A glutamate stood on one of the target's strands, a negative charge beside a stretch of isoleucines, valines and serines. That surface belonged to a DUF503 domain-containing protein, and its partner was a 92-residue minibinder. Nothing here was measured: the structures and outcomes were all computed predictions.

Here was the target: MLVVGICSFDLLLHEGASLKEKRMIVQSLMKRVSSRYNVSVAEIDKQDKWQIAGIGFSCVGNDRRHVERMLQEILRFIEADGRGEVMNIEREMIT

And here was the starting binder: SRKRVYRFGAIANLANAEKILRAVGGKDEYVRRLSAIEAELERNDPSLDPSRIAEELKEIARELEGAPMPPEAGSRVQLILNGSIKLVRKLQ

Modelled complex:
Amino acid sequence: MLVVGICSFDLLLHEGASLKEKRMIVQSLMKRVSSRYNVSVAEIDKQDKWQIAGIGFSCVGNDRRHVERMLQEILRFIEADGRGEVMNIEREMIT
Amino acid sequence: SRKRVYRFGAIANLANAEKILRAVGGKDEYVRRLSAIEAELERNDPSLDPSRIAEELKEIARELEGAPMPPEAGSRVQLILNGSIKLVRKLQ
Repeated sequence: MLVVGICSFDLLLHEGASLKEKRMIVQSLMKRVSSRYNVSVAEIDKQDKWQIAGIGFSCVGNDRRHVERMLQEILRFIEADGRGEVMNIEREMIT
Repeated sequence: SRKRVYRFGAIANLANAEKILRAVGGKDEYVRRLSAIEAELERNDPSLDPSRIAEELKEIARELEGAPMPPEAGSRVQLILNGSIKLVRKLQ
């Protein structure tokens, strides 16, 4: 019935020489994810690091397979974006 | 830790519910109550009480069931609030 899918990962940026530049890159990515998908996304860790960001997103729905597919699509989108390497992926489905 | 994911996930979900309620209009009391919960979760004070927050979110969801709102927006907000309750309960 009600399903919450959550996903977290580290994004190791290929570019960027400062914390300010990292924040701009990460905020741009998060904005594009949230505008393209009906999900909530935030930087959840490593806010003080300039080469890496801890990012989390969540999808709430009433169909487990739909939520699973959505998590996979978002990860694929982020990987295809090419601004960084996606590492340490963790997923959980909460029912 | 998984609790960081649950906490920030709840914050992000509640912000999304606020956005919907702001667009609907006439829901300022609920927006204020949700914003206060988001701030509480963000501060993550050692005195944080996830059970109380979950109960307050349940009360908001119950009150909104009776409020005038477009059906699609209402259904979406209910889904978000109930999902956020699940995340908040994981903080216990």

On the binder's helix 1, R2 and Y6 met that glutamate, E92, while A12 and N13 reached the target's S40. On helix 4, L79, K86 and L87 covered target residues including V60, L2 and V4. Each step mutated the best design so far, which I'll call the template.

The first step was A12V+L79G+L87Y, and binding-wise, the variant was predicted to be severely impaired. The binder's A12 had hydrogen-bonded to target S40 through its backbone, L79 had rested on L2, V60 and G61, and L87 on V4 and I6. The variant couldn't be placed reliably, so I couldn't blame any one mutation.

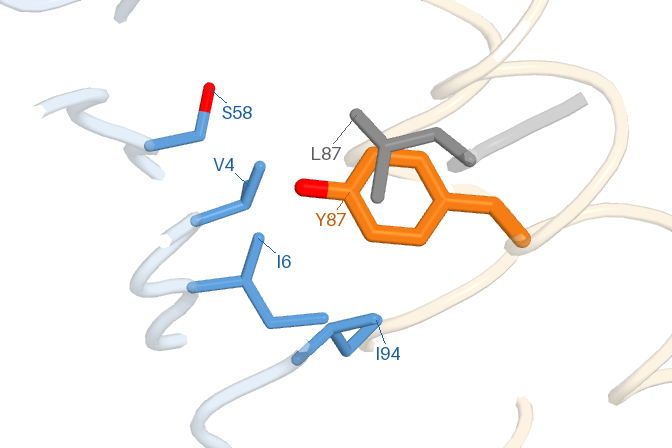
L87Y, with the old side chain gray, the new one orange, and target residues V4, I6, S58 and I94 blue. In every panel, a dashed line is a polar contact in that particular model; the text counts only contacts that most of the models share.

Next to the template, the N13L variant was predicted to bind better. This helix 1 position traded hydrogen bonds to the target's S40 and S58 for packing against V60, and binder R76 lost a hydrogen bond to N38. The nonpolar contact apparently outweighed those losses, and N13L was carried forward.

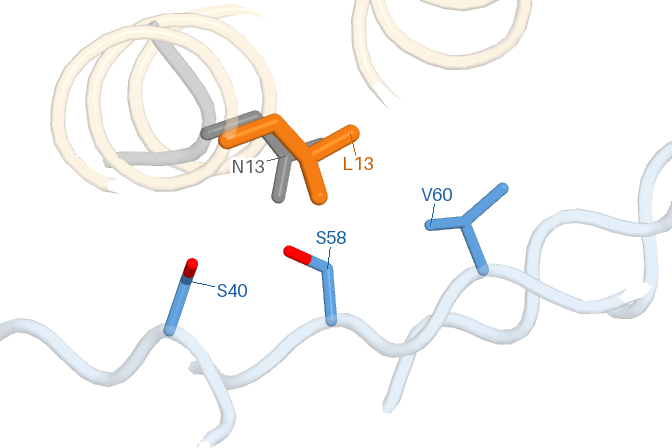
N13L beside target S40, S58 and V60.

If I had to sum up the prediction for R2L+R4Q+I80M in a word, it'd be neutral. Binder position 2 exchanged its salt bridge with target E92 for contacts with I6, C7, E90 and R91. Position 4 moved from D45 to I44, and M80 found no lasting partner. Gains and losses may have cancelled, and the template stayed.

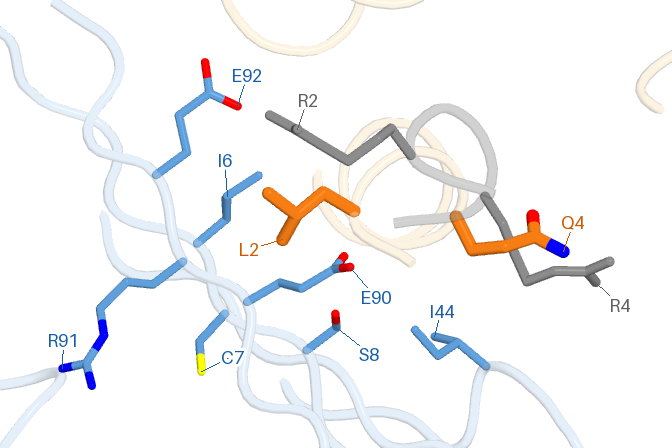
R2L+R4Q with target I6, C7, I44, E90, R91 and E92.

In models of the complex, the A12F variant bound less favorably than the template. The phenylalanine still lay against target S40, but the backbone hydrogen bond was gone. That bond had also vanished in the previous step at no net cost, so I suspected the ring's bulk.

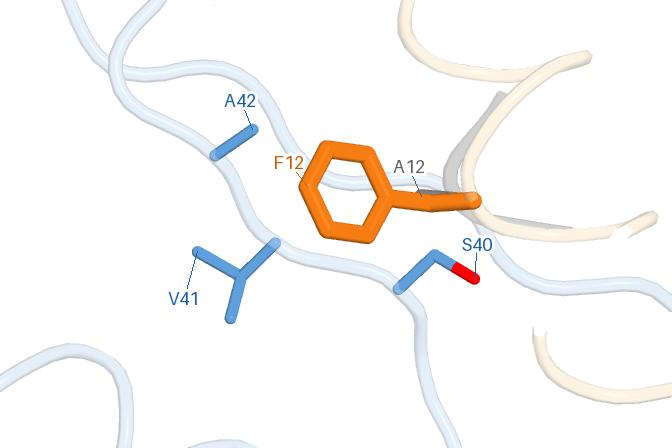
A12F near target S40, V41 and A42.

When K90R was introduced, the predicted complex was about as tight as before. The arginine, on helix 4, kept the contact with target I94 and added a salt bridge to E92. Charge pairs compete with water, which may explain why this one didn't earn a place in the template.

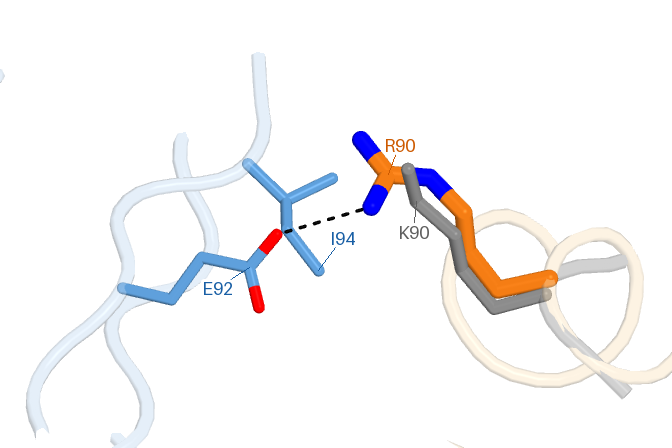
K90R with target E92 and I94.

Binding-wise, N16T+L79K+K90F was greatly impaired in the prediction. Binder T16 gained a hydrogen bond to target S40 and F90 stayed on I94, but K79 only grazed V60, leaving the leucine's nonpolar patch. The binder shifted, its Y6 lost the hydrogen bond to E92, and its R4 approached the target's K46, positive against positive. I couldn't separate those costs.

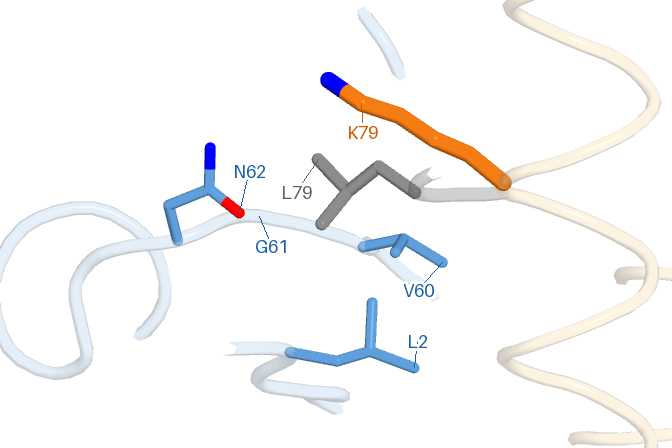
L79K near target L2, V60, G61 and N62.

Compared with the template, A12G+R76M+K86Y was expected to bind worse. Each mutation gave up a hydrogen bond: position 12 to the target's S40, 76 to the backbone of V60, and 86 to the backbone of T95. The tyrosine also let go of L2, keeping only I94. Any of these could have mattered.

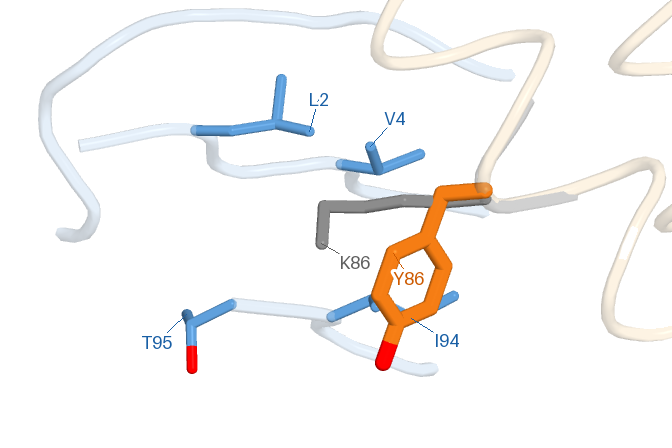
K86Y among target L2, V4, I94 and T95.

My word for R4K, as computed, would be neutral. The lysine formed a salt bridge with target D45, where arginine had simply leaned against it. Both offered a long, positive side chain, which probably made them interchangeable, and arginine stayed.

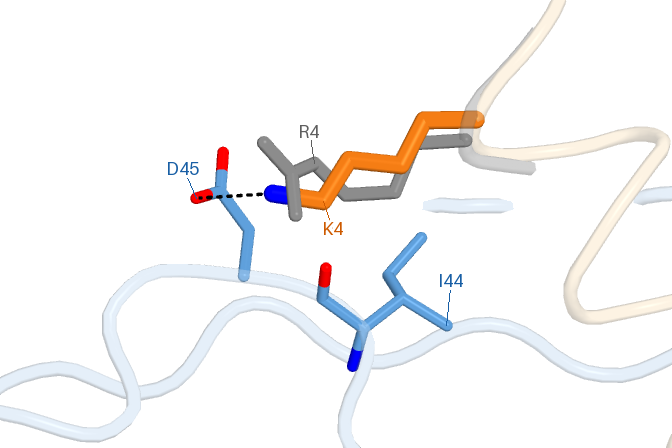
R4K beside target I44 and D45.

In the modelled complex, G9L bound far more favorably than the template. The glycine on helix 1 had only brushed target S58, whereas leucine reached I6, G56 and F57. Because G56 had no side chain, I inferred a hollow there that leucine could fill. Binder R2 and R4 also gained hydrogen bonds to S8 and Q47, though A12 lost its hold on S40. This became the template.

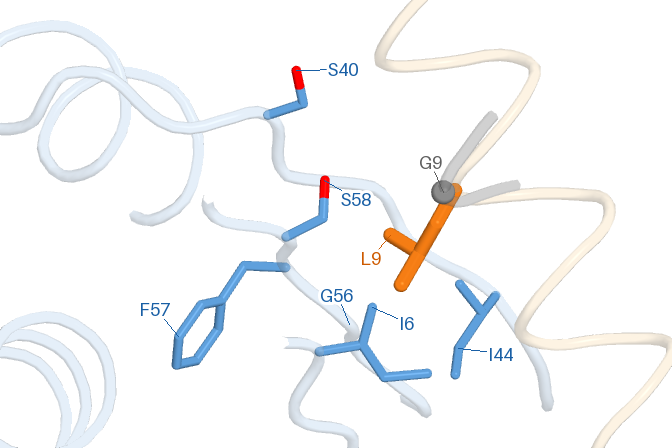
G9L with target I6, I44, G56, F57 and S58.

When Y6Q went in, the predicted complex was much weaker. Glutamine still hydrogen-bonded to target E92, but the ring's packing against I6, E92 and I94 disappeared, as did binder R2's bond to S8. That suggested the tyrosine's value lay largely in its aromatic surface.

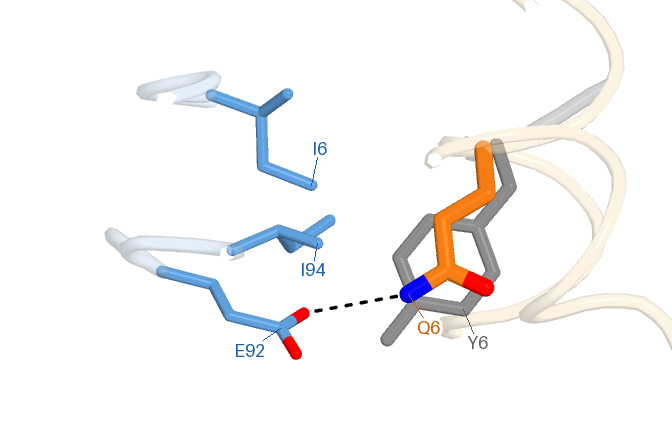
Y6Q beside target I6, E92 and I94.

In predicted binding, R76H was essentially unchanged. Arginine had hydrogen-bonded to the side chain and backbone of N38, in a target loop that the shorter histidine hardly reached. Binder K90 also lost the salt bridge it was then making with E92. These polar contacts seemed dispensable, but the template kept its arginine.

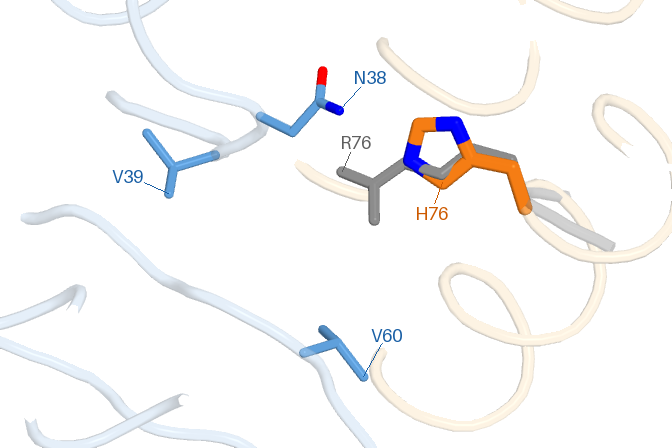
R76H near target N38, V39 and V60.

Next to the template, F8A was predicted to bind about equally well, and it wasn't kept. Alanine still touched target I44, and binder L9 gained contact with S58, while R4 lost hydrogen bonds to I44 and Q47. This ring apparently mattered far less than the one at position 6.

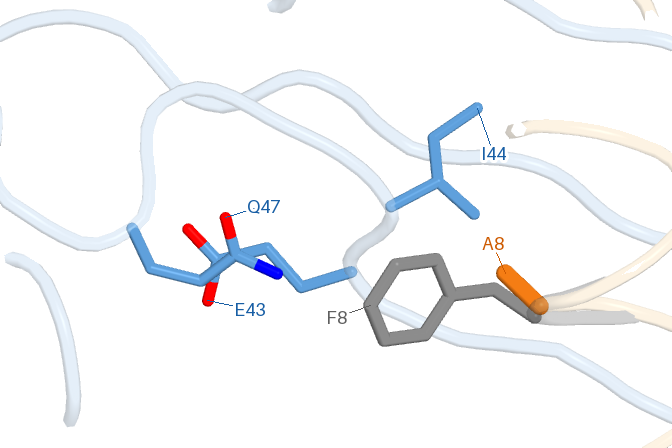
F8A with target E43, I44 and Q47.

If I had to sum up L79M+L87E+K90R, the prediction was far worse. In the template, these positions had met the target's patch around V60, its V4 and its E92, respectively. No trustworthy arrangement emerged for the variant. A charge facing nonpolar V4 could have been costly, but I had no new contacts to check.

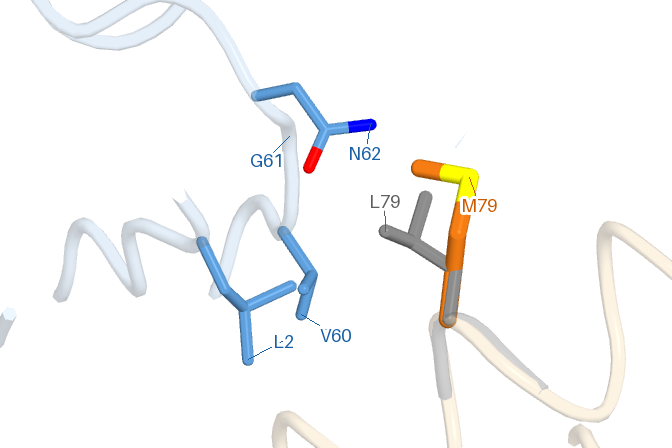
L79M, with the variant laid onto the earlier design's pose, near target L2, V60, G61 and N62.

In the models, I85V bound about as favorably as the template. Neither side chain at this helix 4 position made lasting contact with the target, so trimming it presumably left the interface alone. Isoleucine stayed.

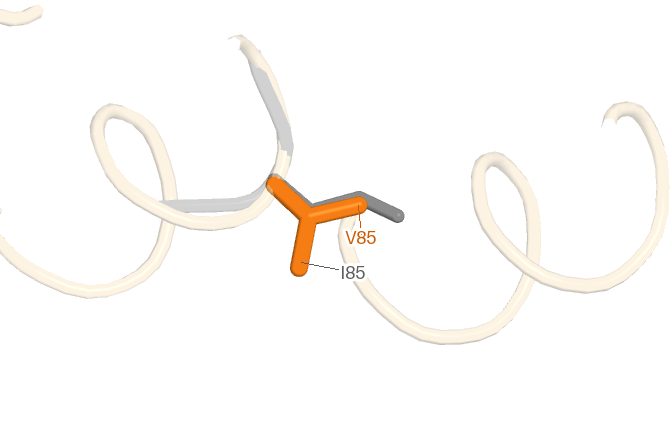
I85V, with no target residue close enough to draw.

When L79M was introduced alone, the predicted complex was about as tight, and the template held. Methionine kept target V60, though not L2 or G61. Since K90R had also been neutral on an earlier template, L87E became my main suspect in L79M+L87E+K90R, although it was never tested alone.

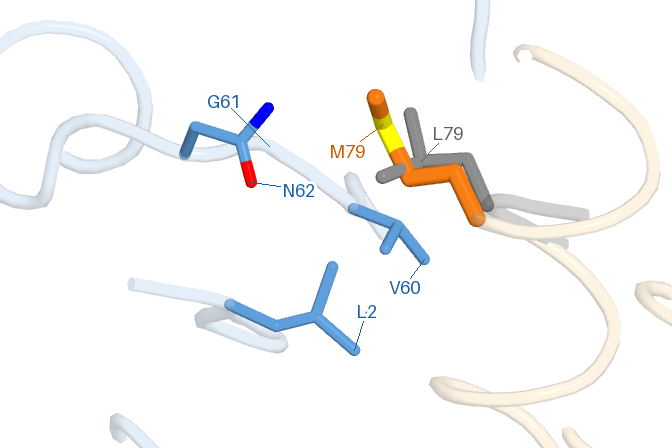
L79M beside target L2, V60, G61 and N62.

Binding-wise, R4S+L79F+G83A was computed to be badly impaired. Serine lost arginine's bonds to the target's I44, D45 and Q47. F79 kept the leucine's partners, and A83 pressed on V60, which binder L13 no longer contacted. Crowding around V60 was one plausible cause, and the lost polar contacts were another.

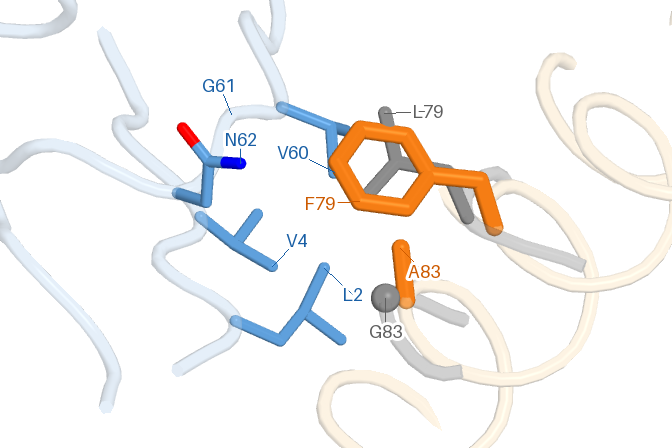
L79F+G83A with target L2, V4, V60, G61 and N62.

Set against the template, L13H+S51A+I80L was predicted to bind better, and all three mutations were carried forward. Histidine hydrogen-bonded to the target's S40 and S58, as asparagine had, while packing on V60, as leucine had. Binder L9 also gained I44 and S58. A51, on helix 3, had no steady target partner, and L80 only skimmed S40. Histidine seemed the likeliest contributor, but no variant isolated it.

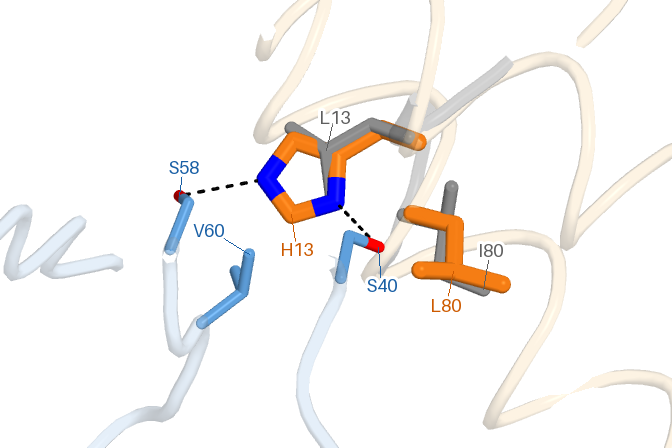
L13H+I80L near target S40, S58 and V60.

My summary of the prediction for V5Q+A12H+G83M would be much worse. Binder V5 had rested on target S8, A12 had sat near S40, V41 and A42, and G83 near L2, V4 and V60. All three grew, perhaps beyond the available room, but without a dependable model of the complex that remained a guess.

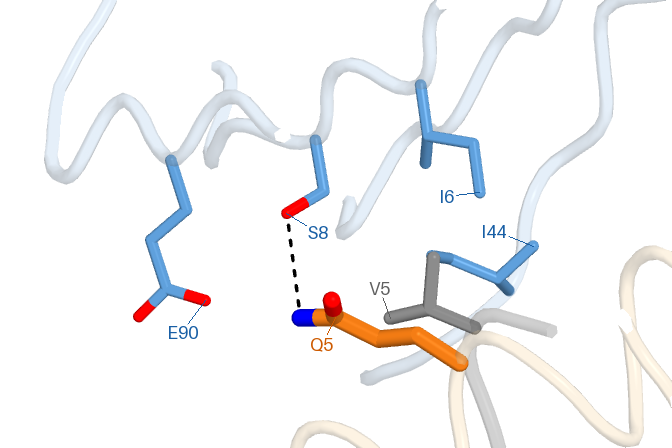
V5Q with target I6, S8, I44 and E90.

So the best design carried G9L+N13H+S51A+I80L, and it was predicted to bind far better than the start, with a confidently modelled interface. Here was its sequence: SRKRVYRFLAIAHLANAEKILRAVGGKDEYVRRLSAIEAELERNDPSLDPARIAEELKEIARELEGAPMPPEAGSRVQLLLNGSIKLVRKLQ

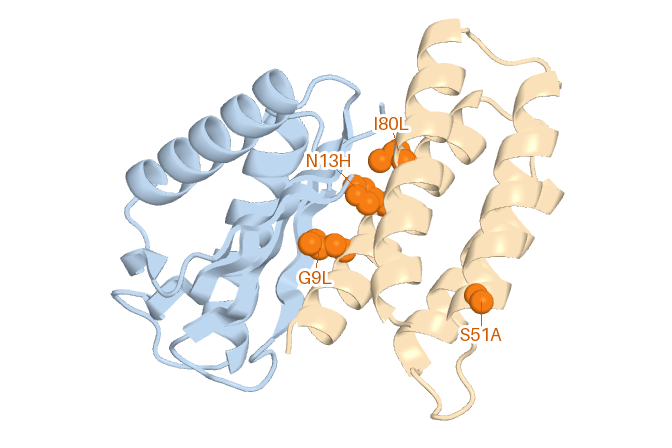
The whole final complex, with the target pale blue, the binder pale orange, and side chains that differ from the start as orange spheres.

What did this target want from a binder? On helix 1, the predictions favored a leucine at position 9, reaching toward the target's I6 and G56, and a tyrosine at 6, covering I6 while bonding to E92. At 13 they favored a side chain that reached V60, and in the best design histidine also paired with S40 and S58.

On helix 4, they accepted leucine or methionine at 79 against V60. Combined mutations suggested, less firmly, keeping leucine at 87 against V4, lysine at 86 by T95, and glycine at 83. Charged residues at binder positions 2, 4, 76 and 90 supplied polar contacts, but reshuffling those brought no predicted gain.

The predictions argued against losing the ring at 6 or adding bulk at 12, and more tentatively against charge at 79 or 87. Above all, they favored close nonpolar packing on the target's strands, with hydrogen bonds added where that packing was preserved.